# Designing a minibinder against HicA

The target is HicA, the toxin of a toxin-antitoxin system from Clostridium.

Target sequence: MGQCERLYEKIKSNTKDVKFEDIDKLLINYGGFIKREGKGSHFVYKHPKLKGIQDYVTIPRARPVKKVYILKALRLFEQVMNF

Starting binder sequence: LLERRLRELRAFLMAKLAEKYPGASAKQVRDQADETMEIYSGNIRAAVAAGDAKELDEILLDLFEVAEIGGGEAIKNALLALINQ

Here is the predicted structure of the unmutated complex.
Amino acid sequence: MGQCERLYEKIKSNTKDVKFEDIDKLLINYGGFIKREGKGSHFVYKHPKLKGIQDYVTIPRARPVKKVYILKALRLFEQVMNF
Amino acid sequence: LLERRLRELRAFLMAKLAEKYPGASAKQVRDQADETMEIYSGNIRAAVAAGDAKELDEILLDLFEVAEIGGGEAIKNALLALINQ
């Protein structure tokens, strides 16, 4: 099992207790998302393959990251990775 | 007044999102607008409470840039007017 799959399974197994650094790494290092820091300590993740109305995710820095943002991030990641 | 302006900002976002994505359902438009307001409304409220017009301007420009929405000058100026004399 590769590092990507291990991180993905870690996050998916407990979506209510996810560190910002873990979801950030998943999206950037494995998902090909492009990150931009927004005003007020949130980060915007977009992917060149995803162009629909809900096809980006904005994640406020927090410990842990709120589940609603993790679930959206995972949905977009799965869409890009063809999971 | 602030709450009225925030409701107007949400309505502006919905209108622009519906225009930009004509295939999106009403629910998709509402959900995306609500997500955007959830991210930014606290920061907007804090900037207004602090009287920090520069901060408020930067927050609103960031919101419009992230959403890739233009035409927000009127609602931005209305929000800034909450601070300016």

All structures and binding effects described here are computed predictions, not measurements.

## 1. E35Q

The starting binder is our first reference. Its Glu35, in helix 2, forms a salt bridge with target Lys72. Our model estimates that the replacement E35Q diminishes binding. The variant cannot be placed reliably on the target. Glutamine has glutamate's size without its charge, so the charge probably matters.

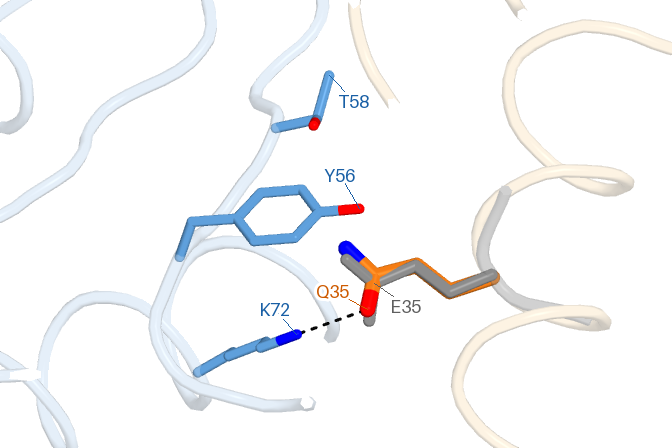
E35Q near target Tyr56, Thr58 and Lys72, with the old side chain gray, the new one orange and target residues blue. These views use one predicted model apiece and draw its polar contacts as dashes; the description keeps to bonds found in a majority of the models.

## 2. D52N and A78K

Binder Asp52, in a loop, and Ala78, in helix 4, make no lasting target contact. With D52N and A78K, predicted affinity roughly matches the reference. Neither new side chain engages the target, which may explain the tolerance.

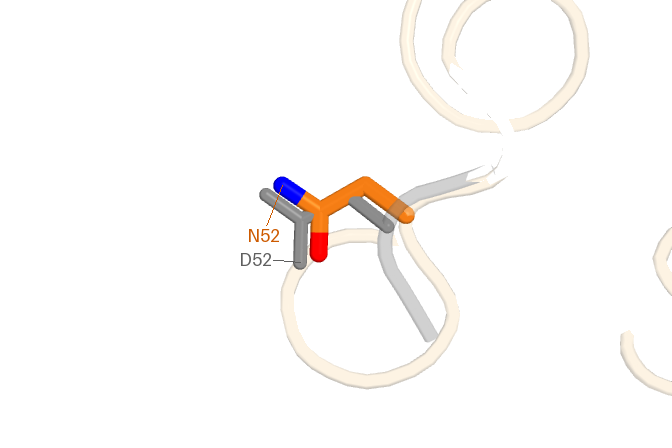
D52N, with no target residue close enough to draw.

## 3. Y21R and Q32V

Binder loop residue Tyr21 rests against target Gly52 and Ile53. Gln32, in helix 2, touches target Ile53 and Gln54 and hydrogen-bonds to Tyr56 and Lys72. The variant carrying Y21R and Q32V is predicted to be much the weaker binder. No dependable binding arrangement emerges. Arginine replaces an aromatic ring with a charge, and valine cannot make glutamine's hydrogen bonds; either could be responsible.

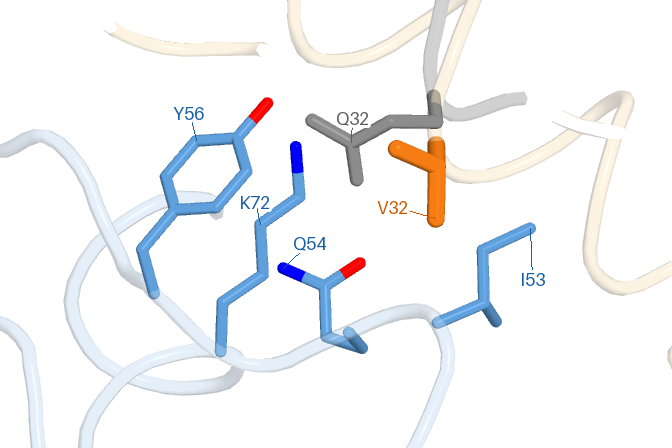
Q32V near target Ile53, Gln54, Tyr56 and Lys72.

## 4. V66E

Binder Val66, in helix 3, sits against target Val44 and Tyr56. Introducing V66E is expected to leave binding about intact. The binder docks differently, however, with Glu66 touching target Lys72 and forming a salt bridge with Arg75. A similar outcome therefore does not show that the original hydrophobic patch accepts a charge. The reference keeps valine.

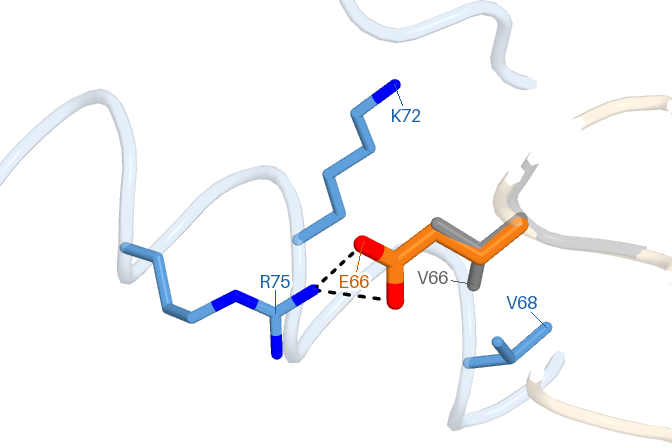
V66E near target Val68, Lys72 and Arg75, with the old binder laid onto the new pose.

## 5. I39V and E73D

Binder Ile39, in helix 2, contacts target His42, Thr58, Pro60 and Tyr69; Glu73, in helix 4, has no steady partner on the target. Our model estimates that I39V with E73D hardly changes binding. Val39 loses Pro60 but keeps the rest, and Asp73 stays uninvolved. A smaller branched hydrophobe apparently suffices at 39, though neither replacement is kept.

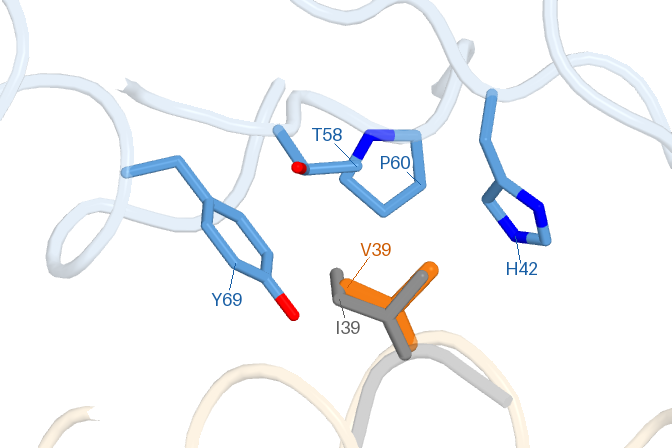
I39V near target His42, Thr58, Pro60 and Tyr69.

## 6. T36N

Binder Thr36, in helix 2, only grazes target Tyr56. With T36N, predicted affinity increases relative to the reference. Asn36 hydrogen-bonds to Tyr56, probably because its amide reaches farther than threonine's hydroxyl. This variant becomes the reference.

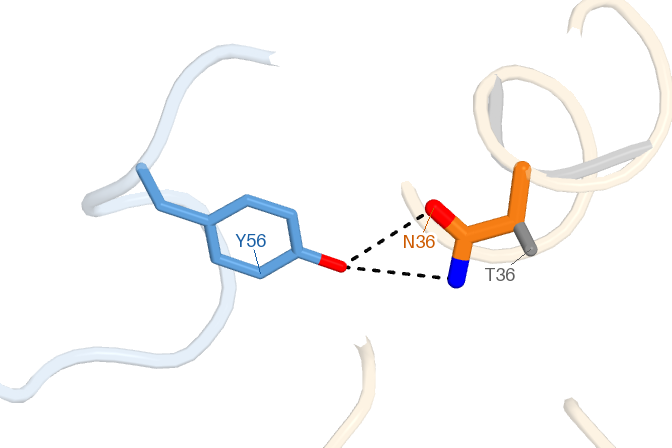
T36N beside target Tyr56.

## 7. Y21Q

Binder Tyr21 lies against target Gly52 and Ile53. The Y21Q variant is modelled as the weaker binder. The pose changes, and Gln21 only brushes Ile53. Both variants lacking Tyr21 fare worse, suggesting that a broad ring covers this target loop better than a flexible polar chain.

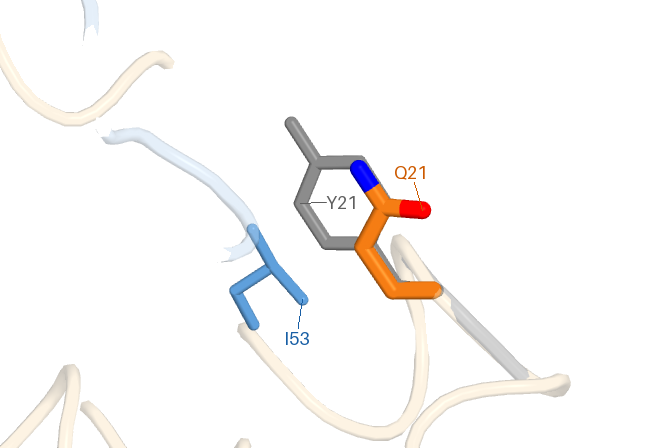
Y21Q near target Ile53, with the old binder laid onto the new pose.

## 8. Q28L and N36Q

In binder helix 2, Gln28 lightly touches target Ile53 and Gln54, while Asn36 hydrogen-bonds to Tyr56. Introducing Q28L and N36Q is predicted to lower binding sharply. Leu28 settles against Ile53 and Gln36 keeps the hydrogen bond. Elsewhere, binder Gln32 loses its packing with target Gln54 and Tyr56, and the binder's Val66 backbone loses a hydrogen bond to target Lys46. These losses may explain the decline, but cannot be assigned to either replacement.

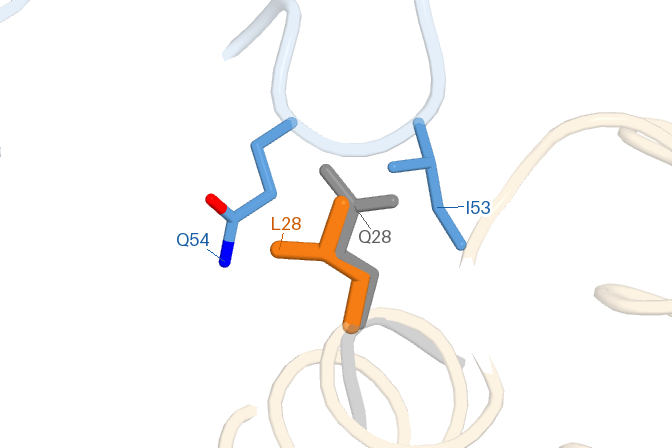
Q28L near target Ile53 and Gln54.

## 9. L17I

Binder Leu17, in helix 1, leans on target Ile53. Our model estimates that L17I greatly diminishes binding. The complex has no trustworthy predicted pose. Isoleucine is equally large but branches nearer the backbone, so shape seems to matter here, whether for meeting Ile53 or for the binder's own packing.

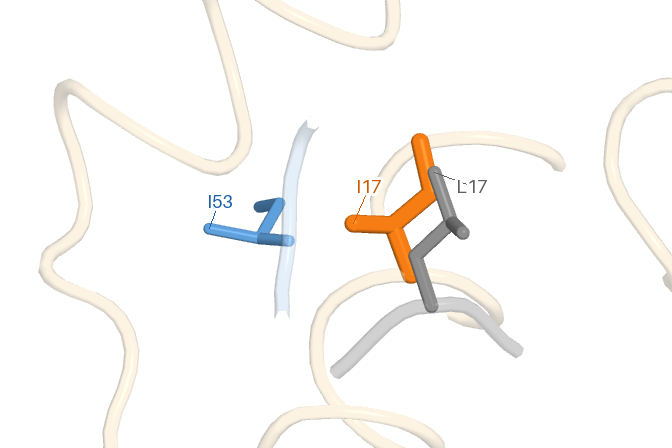
L17I near target Ile53.

## 10. L1S and K16Q

Binder Leu1, at the chain's start, and Lys16, in helix 1, have no persistent target contacts. With L1S and K16Q, computed affinity rises above the reference. Neither new residue engages the target, but binder Val29 now meets target Ile53. The effect may be indirect, and the two replacements cannot be separated. Both enter the reference.

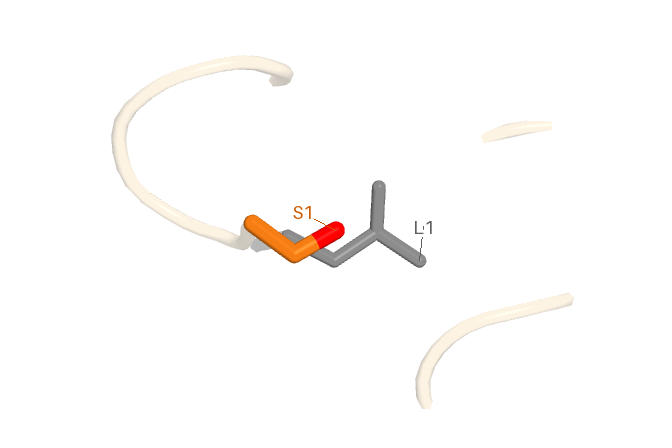
L1S, with no target residue close enough to draw.

## 11. A67M

Binder Ala67, in helix 3, makes marginal contact with target Tyr56. The A67M variant is predicted to be the stronger binder. Met67 still only skims Tyr56, and binder Val29 loses its contact with target Ile53, so the contacts do not explain the gain. Met67 is carried forward.

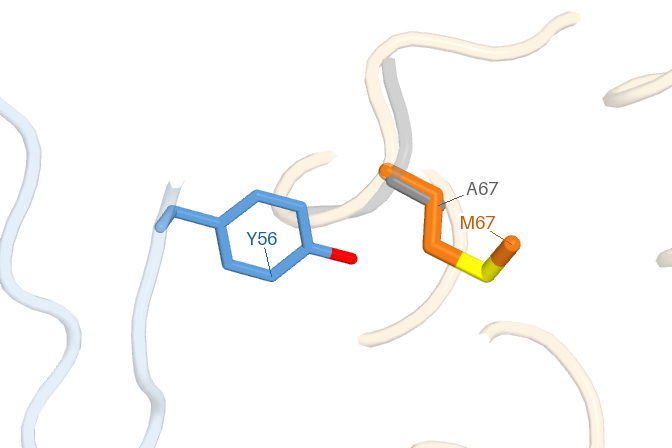
A67M near target Tyr56.

## 12. L61D

Binder Leu61, in helix 3, has no regular target contact. Introducing L61D is expected to leave binding essentially intact. Asp61 finds no partner either, so the added charge seems to offer nothing, and the reference stands.

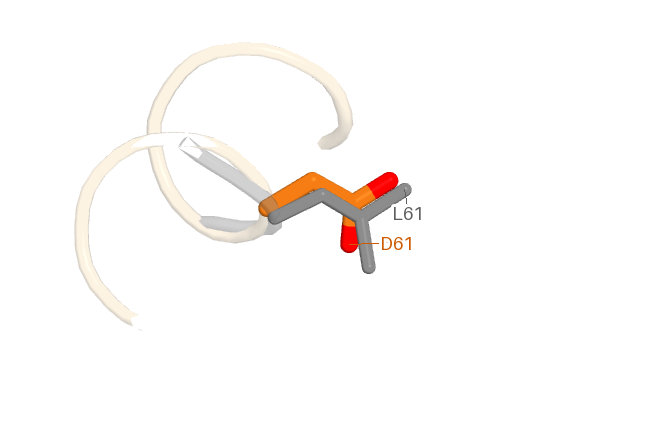
L61D, with no target residue close enough to draw.

## 13. L61D and A78K

This variant pairs L61D with A78K, both at binder positions without steady target contacts. Our model estimates little change in binding. The new residues stay uninvolved, while target His42 gains hydrogen bonds from binder Tyr40 and Asp62 and loses contact with Ile39. These shifts may offset each other; the variant is not adopted.

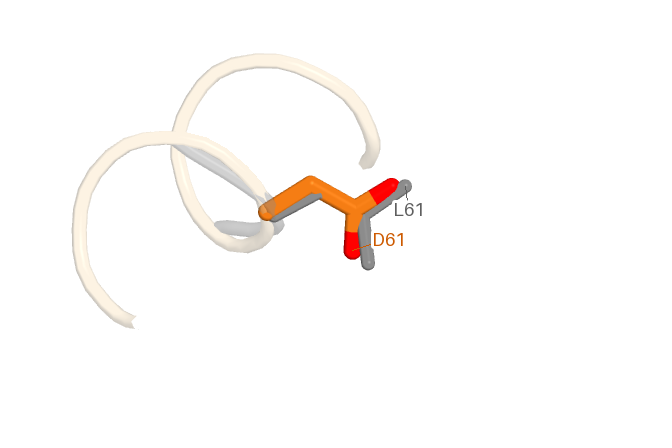
L61D in the paired variant, with no target residue close enough to draw.

## 14. A11E and A78K

Binder Ala11, in helix 1, has no sustained target contact, like Ala78. With A11E and A78K, predicted affinity stays close to the reference. Neither new charge finds a target partner, plausibly explaining the result, and neither is kept.

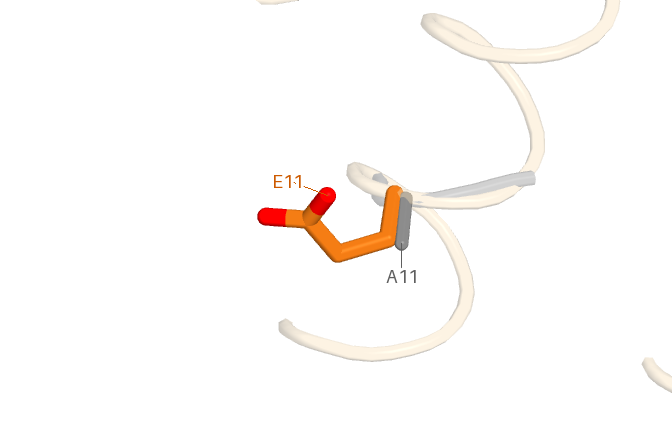
A11E, with no target residue close enough to draw.

## 15. L13M and A78K

Binder Leu13, in helix 1, and Ala78 both lie outside the steady interface. The variant with L13M and A78K is modelled as the stronger binder. Neither new residue engages the target. Contacts around target His42 shift just as in variant 13, which brought no gain, so they are an insufficient explanation. The other A78K variants were neutral, which points toward Met13, but L13M is never tested alone. Both replacements join the reference.

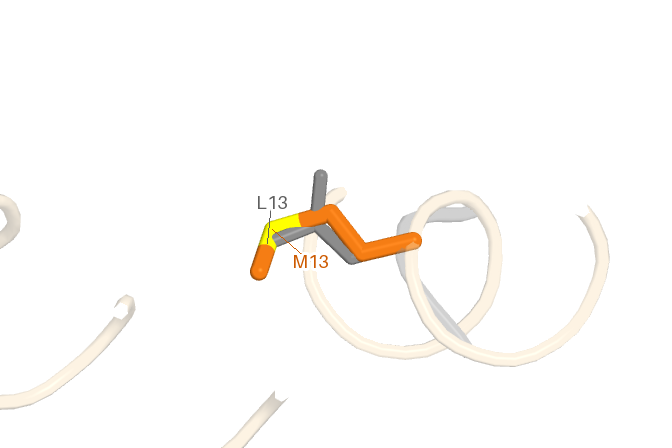
L13M, with no target residue close enough to draw.

## 16. Q28M and D62E

Binder Gln28 contacts target Gln54. Asp62, in helix 3, fits against target Gly38 and Lys39, hydrogen-bonding to the Lys39 backbone and to His42. Introducing Q28M and D62E is predicted to lower binding substantially. In an altered pose, Met28 meets target Ile53, while Glu62 touches Val68 and forms a salt bridge with Lys66. Glutamate may be too long for aspartate's hydrogen bonds, but both variants with a hydrophobe at 28 fare badly, so either replacement could be responsible.

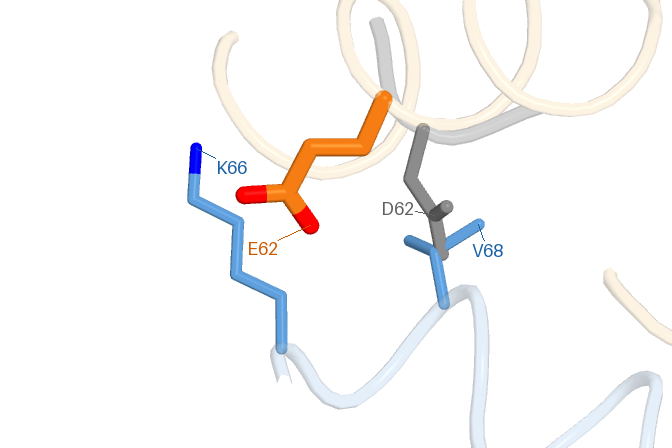
D62E near target Lys66 and Val68, with the old binder laid onto the new pose.

## 17. E68L

Binder Glu68, in the loop after helix 3, forms a salt bridge with target Lys46. Our model estimates that E68L strongly diminishes binding. The binder shifts, leaving Leu68 in slight contact with target Tyr56. The lost charge pair probably helped hold the original orientation.

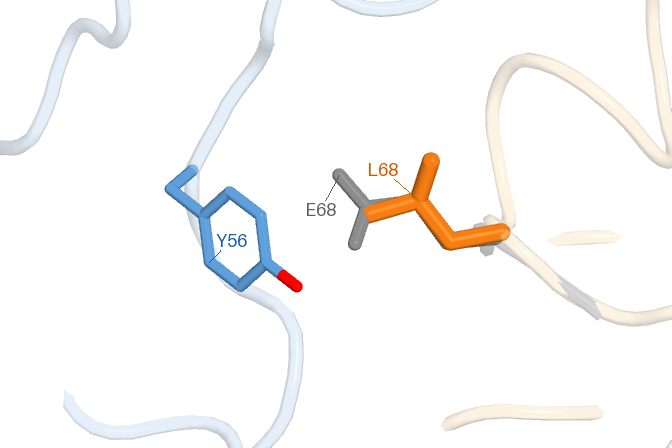
E68L near target Tyr56, with the old binder laid onto the new pose.

## The final design

Variant 15 is the best overall, carrying L1S, L13M, K16Q, T36N, A67M and A78K. It is predicted to bind far better than the starting binder, with a confidently modelled interface.

Final binder sequence: SLERRLRELRAFMMAQLAEKYPGASAKQVRDQADENMEIYSGNIRAAVAAGDAKELDEILLDLFEVMEIGGGEAIKNKLLALINQ

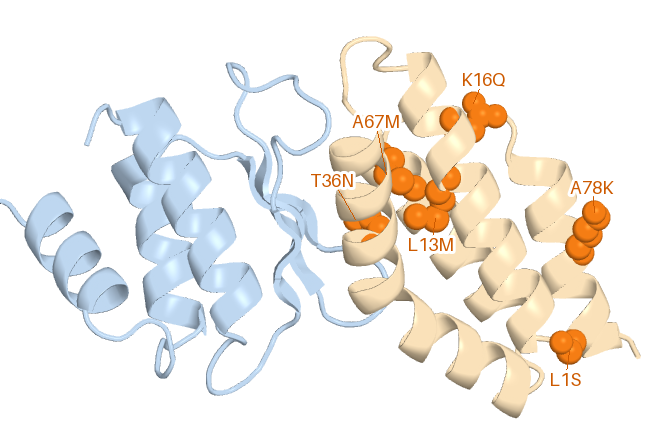
The final complex, with the target pale blue, the binder pale orange and side chains that differ from the start as orange spheres.

## What this target wants

The predictions favor acidic binder residues facing the target's basic ones, most clearly Glu35 at Lys72 and Glu68 at Lys46. Further salt bridges, not tested by replacement, join binder Glu38 to target Lys66, Glu55 and Glu58 to Lys39, and Glu65 to Arg36.

Around target Ile53, they favor the shapes of binder Leu17 and Tyr21, supported by Ala24 and Val29. Binder Ile39 covers target Thr58, Pro60 and Tyr69, with valine apparently tolerated, while Val66 covers target Val44 and Tyr56.

Polar contacts complete the interface: the amides of binder Gln32 and Asn36 hydrogen-bond to target Tyr56, and binder Tyr40 and Asp62 to target His42. Methionine is favored over alanine at binder position 67, for reasons that remain unclear.

The predictions argue against removing the charge at binder position 35 or 68, exchanging Leu17 for isoleucine, or giving up the ring at 21. Changes to binder Gln28, Gln32 and Asp62 also look risky, although each is tested only alongside another replacement.